Designing a minibinder against a Gordonia soli TY-Chap protein

The surface our binder covers is built from helices and loops, with acidic side chains lying among nonpolar ones. It belongs to the TY-Chap C-terminal domain-containing protein of Gordonia soli.

Target sequence: MNRPADRRPVSVGHAVGASSYRGDMRYRSDLELLVTLDASAIERACTSPDCLPELISLAIDESLEFDDCADLATSSGDDAAAAFCTQEAAAWRATAALLREMRHAYGHGGRRRGAA

Starting binder, 93 residues: MKKKNKNLSEEEVVEEAQELIDKNKDRFEEAYEELVSIVENSDDESESELFSKAMEVISRLVNEVAKGNKMVTAYLRRIMFGEFLELLKKKKK

Backbone model:
């Protein structure tokens, strides 16, 4: 085991789990603070790496939809709505970026002990 | 040329959110009481645990009541999470 205090259960594997757990904790709070994905989606992102491609696509789709809303608001001269939609689109882009970081970390973290 | 019926002004978002709150007042009051309870019982929990509990309450509420407009849904979620953070900030004082 190579975590500072980490000791076990994961079985070598355990150990590999240690790296995942550290990443998981950091990412969960970051996802929550973006206030985009709902709780169920965040849980899936943090516990089921196989869901990450789907969630990344969702976040990208949401960002593009809010970009469209911002464009419409700009065309209507509604600067406040345009700013709101632009900010929401940016939050969904940050969500997609964070999910991509998680996908990379799960693929590499802990070395496949499959590890990875 | 996009559809205006999906794109609300900021005032319309606030108005529709308020209409949803009024229409579902019991649900919103229950959710707020759950957020207060989470903060009141927070002494031995990490922030991460508190955020997760709050997000669960907020997600359940918003997913049940806000089913139409994405701007209104996004607004409600941010307001409710903001209320939770304010409650948590006040308890720390």
């Amino acid at each position: 085991m190579n975590r500072p205090a980490d000791r076990r259960p994961v079985s070598v594997g355990h150990a590999v789990g240690a790296s995942s757990y550290r990443g998981d904790m950091r990412y969960r709070s970051d996802l929550e603070l973006l206030v985009t994905l709902d709780a169920s989606a965040i849980e899936r992102a943090c516990t089921s790496p196989d869901c990450l491609p789907e969630l990344i696509s969702l976040a990208i789709d949401e960002s593009l939809e809010f970009d469209d809303c911002a464009d419409l608001a700009t065309s209507s001269g509604d600067d406040a709505a345009a700013a709101f939609c632009t900010q929401e689109a940016a939050a969904w882009r940050a969500t997609a970026a964070l999910l991509r970081e998680m996908r990379h970390a799960y693929g590499h973290g802990g070395r496949r002990r499959g590890a990875a | 040329m996009k559809k205006k019926n999906k794109n609300l002004s900021e005032e319309e978002v606030v108005e529709e959110a308020q209409e949803l709150i009024d229409k579902n007042k019991d649900r919103f009051e229950e959710a707020y009481e759950e957020l207060v309870s989470i903060v009141e019982n927070s002494d031995d929990e990490s922030e991460s645990e508190l955020f997760s509990k709050a997000m669960e309450v907020i997600s359940r509420l918003v997913n049940e009541v806000a089913k139409g407009n994405k701007m209104v849904t996004a607004y409600l979620r941010r307001i409710m999470f903001g209320e939770f953070l304010e409650l948590l900030k006040k308890k720390k004082k």

Every structure and outcome here is a model's prediction, not an experimental finding. Swaps are always in the binder, and each design is compared with the baseline, the best design so far.

Q: Binder loop residue L8 grazes target A81, and helix 3's R77 grazes target V35 and T36. Does L8I/R77K improve recognition?

A: No, predicted recognition worsens greatly. K77 forms a salt bridge with target D38, but binder E56 and S59 lose target A39. That loss may matter, though we cannot yet separate the swaps.

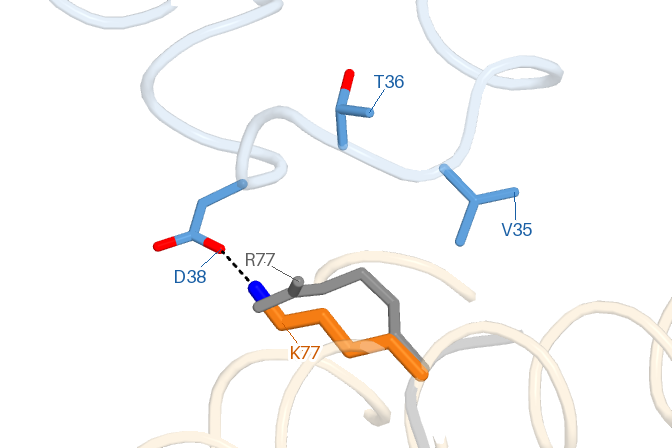
R77K, with the old side chain gray, the new one orange, and target V35, T36 and D38 blue. Only one of the repeated predictions is pictured each time, with dashes for its possible hydrogen bonds; only those that persist from model to model count as bonds in the text.

Q: Binder S48, in helix 2, brushes target R28, S29 and E32. Where does S48E stand against the baseline?

A: About level in predicted binding. The glutamate rests against target M25, apparently adding little.

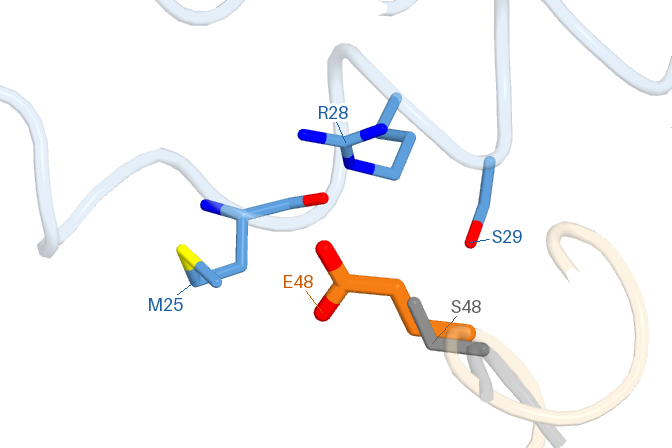
S48E beside target M25, R28 and S29.

Q: Binder K70, in helix 3, lies against target E62 and E65, pairing its charge with E62; binder R77 skims target V35 and T36. Is K70Y/R77K tighter or looser?

A: Much looser, by prediction, with no reliable placement on the target. Removing a positive charge from an acidic patch is a plausible cause, although two residues change.

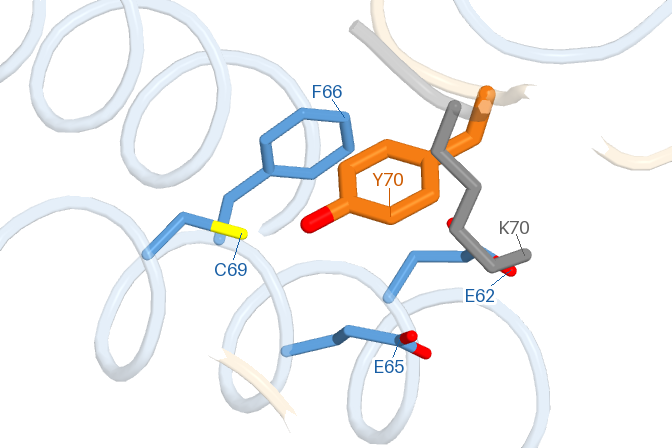
K70Y laid onto the baseline's pose, near target E62, E65, F66 and C69.

Q: Binder F51, in helix 2, sits against target E32 and L33. True or false: F51K boosts affinity?

A: False; predicted affinity falls sharply. Lysine keeps only target L33, a nonpolar partner that probably suits a charged side chain poorly.

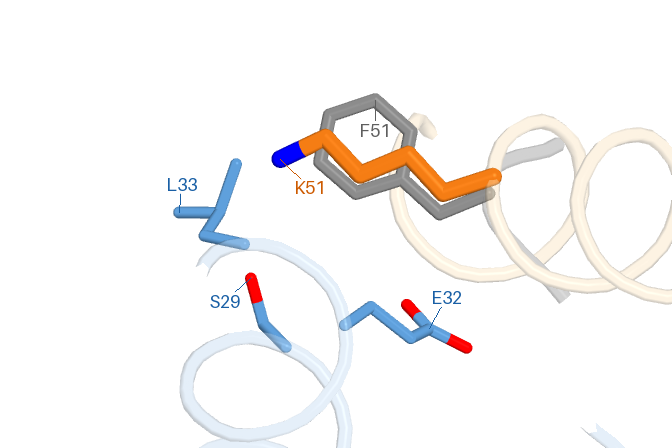
F51K beside target S29, E32 and L33.

Q: Binder loop residue K2 has no lasting contact, while helix 2's N63 hydrogen-bonds to target D38. Does K2S/N63D improve recognition?

A: No, modelled recognition worsens. S2 remains unengaged, and D63 puts a negative charge near target D38. Repulsion is the likely cost, though it is not isolated.

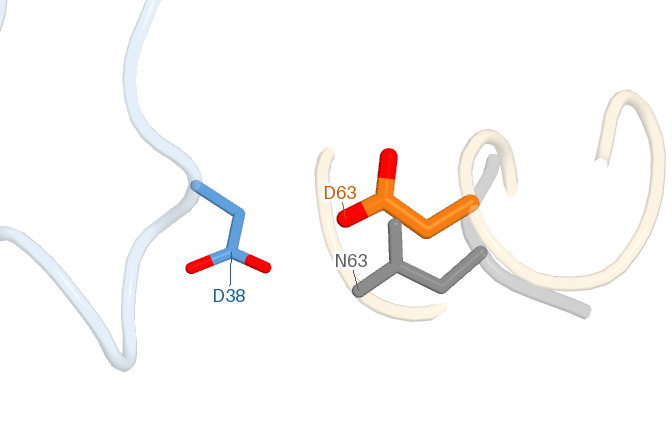
N63D beside target D38.

Q: Binder M55, in helix 2, touches target E32 and A39, while binder K2 lacks a steady partner. Where does K2M/M55L stand?

A: Behind the baseline in predicted binding. M2 finds no partner, L55 keeps only target E32, and binder S59 loses its packing against target D38 and A39. Branched leucine may lack methionine's reach.

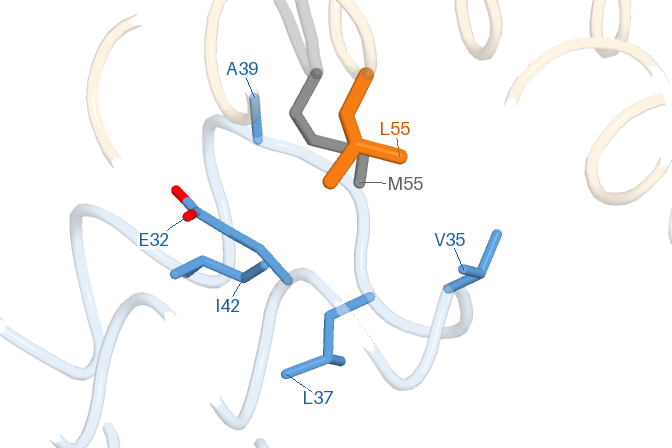
M55L among target E32, V35, L37, A39 and I42.

Q: Binder R78, in helix 3, hydrogen-bonds to the backbone of target L34 and V35, leans on V35 and forms a salt bridge with target E88. Is R78S tighter or looser?

A: Far looser in the prediction. Serine only grazes target R7 and V35, the binder shifts, and its E10 nears the like-charged target D78. Serine seems too short to anchor this spot.

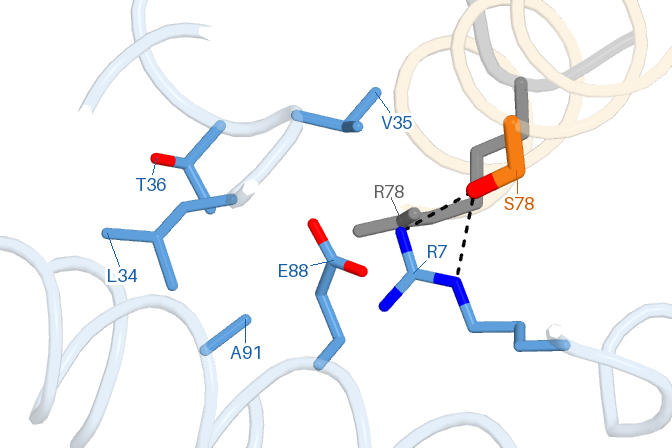
R78S with target R7, L34, V35 and E88.

Q: Binder S48 lightly touches target R28, S29 and E32, and binder F51 presses on target E32 and L33. True or false: S48E/F51L boosts affinity?

A: True, predicted affinity rises, and both swaps enter the baseline. E48 makes only glancing contacts, while L51 nestles against target L33. Since S48E alone changes little, leucine probably supplies the gain, alone or together with E48, perhaps by fitting more easily than a ring.

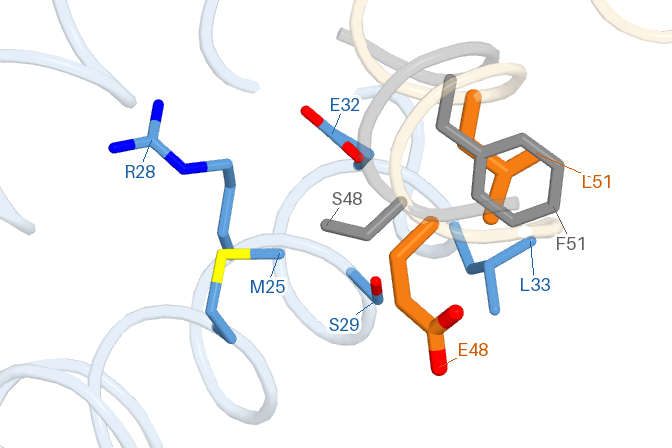
S48E/F51L with target M25, R28, S29, E32 and L33.

Q: Binder K70 now forms salt bridges with both target E62 and E65. Does K70H improve recognition?

A: No, computed recognition is far worse. Histidine hydrogen-bonds to both glutamates and touches target F66, but the binder moves and its N7 loses packing against target C69. Mostly neutral histidine, like tyrosine, probably cannot replace lysine's charge.

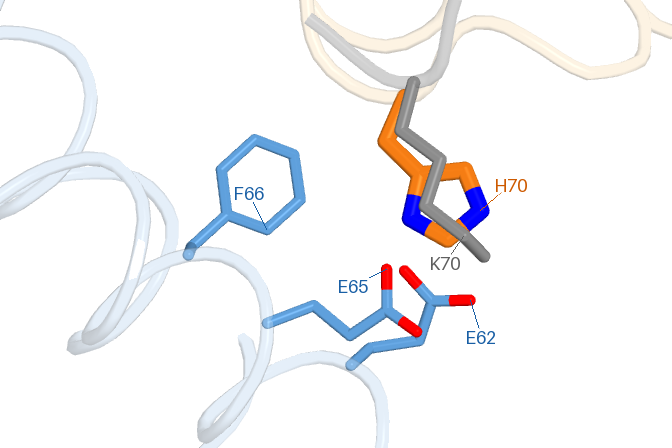
K70H beside target E62, E65 and F66.

Q: Binder S52, in helix 2, hydrogen-bonds to target E32, and binder R78 holds target L34, V35 and E88. Where does S52K/R78M stand?

A: Far behind in predicted binding, and no trustworthy bound arrangement emerges. Methionine cannot reproduce arginine's polar bonds, which may explain this, but S52K could also contribute.

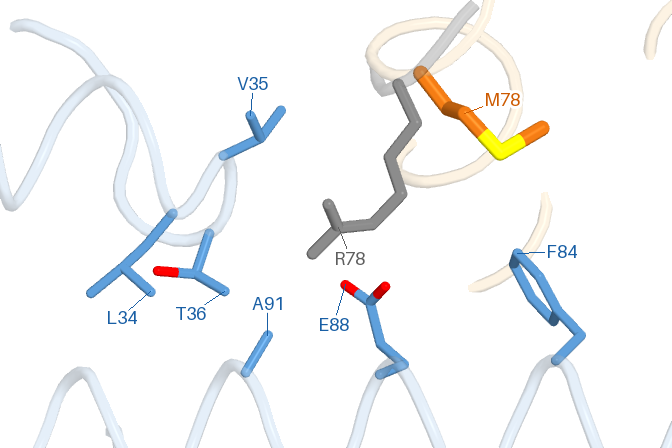
R78M laid onto the baseline's pose, near target L34, V35 and E88.

Q: Binder L51 rests on target L33. Is L51S tighter or looser?

A: Looser, the model predicts. Serine loses target L33 and scarcely reaches target E32. Together with the lysine result, this suggests the position needs nonpolar bulk.

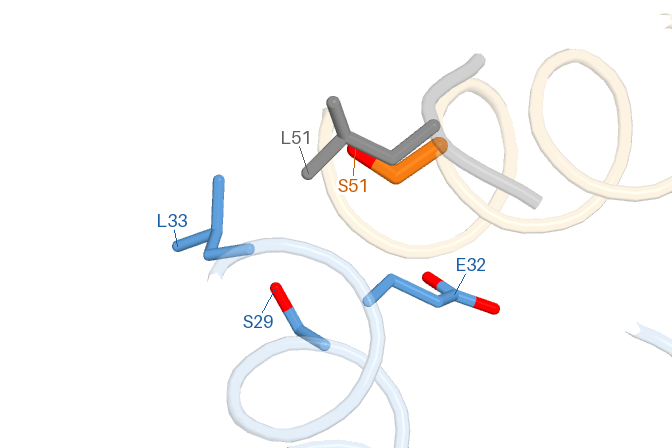
L51S beside target S29, E32 and L33.

Q: Binder loop residue N7 touches target C69 and L72, hydrogen-bonding to the C69 backbone; binder S52 bonds to target E32. True or false: N7V/S52N boosts affinity?

A: False; predicted affinity stays about level. V7 gives up the hydrogen bond but adds target A73, while N52 still bonds to target E32 and meets target R28. These may be even trades, or the swaps may offset each other.

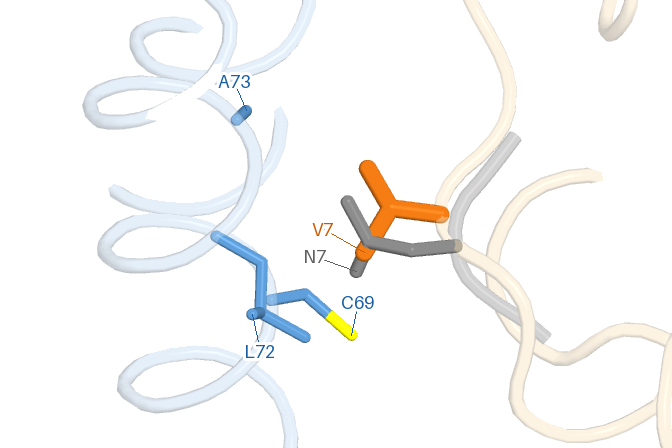
N7V beside target C69, L72 and A73.

Q: Binder E10, in helix 1, touches target A80, and its backbone hydrogen-bonds to target D78. Does E10Y improve recognition?

A: Yes, predicted recognition improves, and Y10 joins the baseline. Tyrosine keeps both contacts and adds target A81 and F84, while binder R78 gains packing against target E88. The ring probably helps by covering this nonpolar patch.

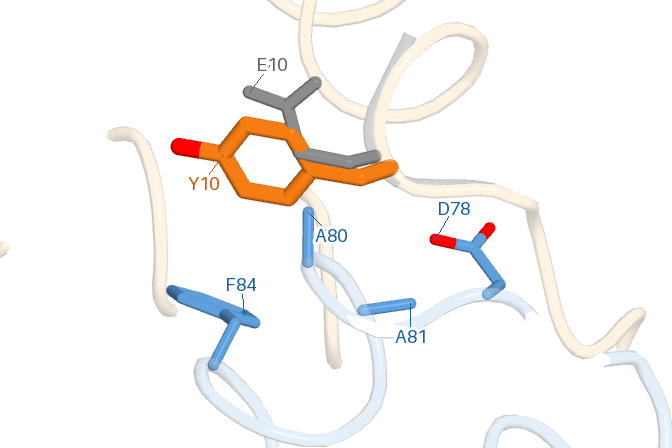
E10Y with target D78, A80, A81 and F84.

Q: Binder R77 now lies against target V35. Where does R77K alone stand?

A: Roughly level in modelled binding. Lysine instead hydrogen-bonds to the backbone of target T36. This points to L8I and K70Y as the costly partners in the earlier pairs, although the baseline has since changed.

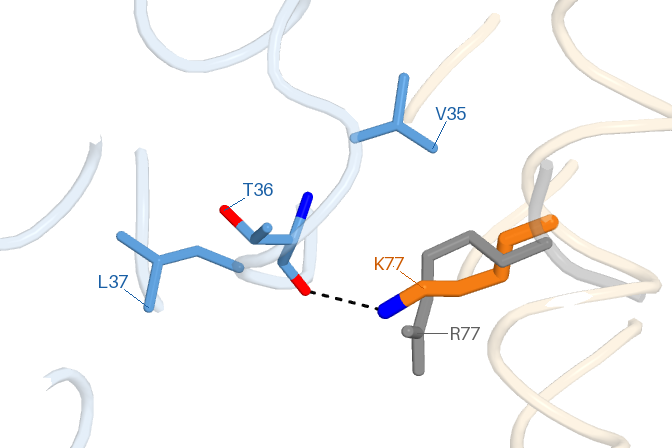
R77K beside target V35, T36 and L37.

Q: Binder S52 hydrogen-bonds to target E32. Is S52A tighter or looser?

A: Neither; expected affinity about matches the baseline. Alanine bonds to target E32 through its backbone, so the serine hydroxyl seems dispensable.

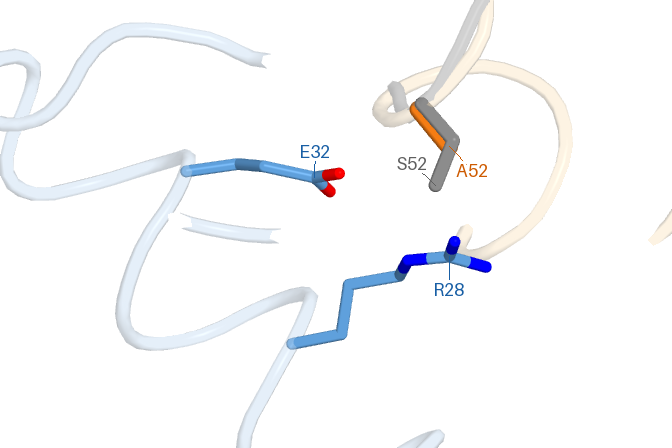
S52A beside target R28 and E32.

Q: Binder E56, in helix 2, touches target A39, and binder R78 engages target L34, V35 and E88. True or false: E56K/R78Q boosts affinity?

A: False; computed affinity holds about level. K56 still touches target A39, and Q78 retains only target E88, through a hydrogen bond. A long polar side chain may suffice at 78, unless K56 is compensating for a loss.

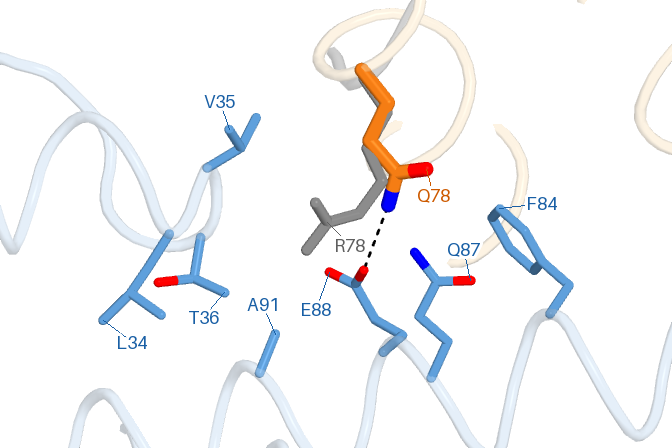
R78Q with target L34, V35 and E88.

Q: Binder N7 now simply rests against target C69 and L72. Does N7Q improve recognition?

A: No; predicted recognition is essentially unaffected. Glutamine keeps both contacts and bonds to the backbone of target C69, while binder K70 loses its salt bridge to target E65. The changes may cancel.

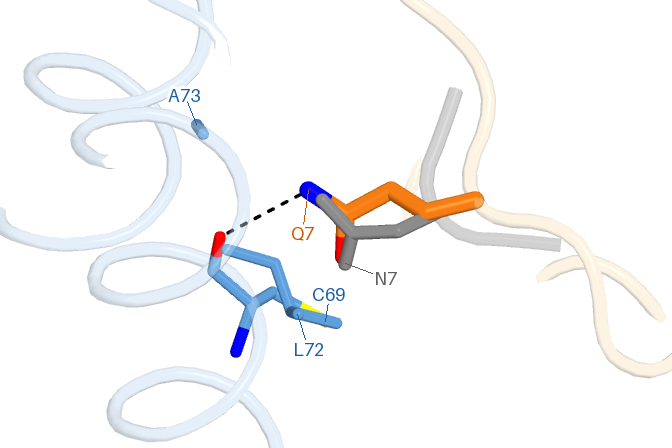
N7Q beside target C69, L72 and A73.

The best design carries E10Y/S48E/F51L and is predicted to bind far better than the start. Its interface is modelled with confidence, and its E48 now forms a salt bridge with target R26.

Final sequence: MKKKNKNLSYEEVVEEAQELIDKNKDRFEEAYEELVSIVENSDDESEEELLSKAMEVISRLVNEVAKGNKMVTAYLRRIMFGEFLELLKKKKK

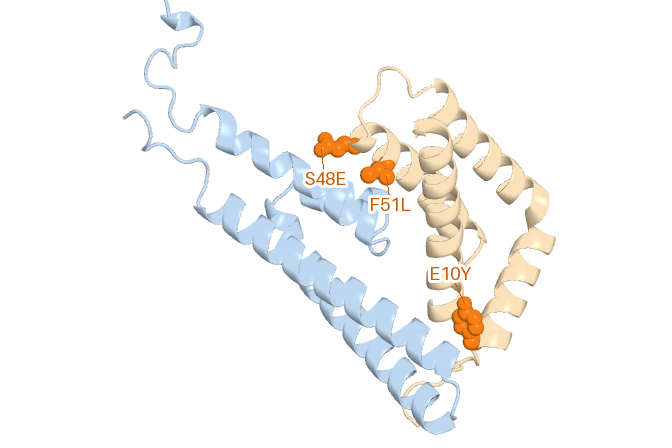
The final complex, with the target pale blue, the binder pale orange and the E10Y/S48E/F51L side chains as orange spheres.

So what does this target want? The predictions favor covering its nonpolar patches: tyrosine at binder position 10 over target A80, A81 and F84, leucine at 51 against target L33, and probably methionine at 55 spanning target E32 and A39. Binder M71, Y75 and F81 add nonpolar contacts but remain untested.

Facing the target's acids, they favor lysine at binder position 70 for target E62 and E65, a long polar side chain at 78 for target E88, and neutral asparagine at 63 for target D38. Binder positions 7, 48, 52 and 77 tolerate some variation. The predictions argue against lysine or serine at 51, losing the charge at 70 and serine at 78, and, less certainly, against methionine at 78, an acid at 63 and isoleucine at 8.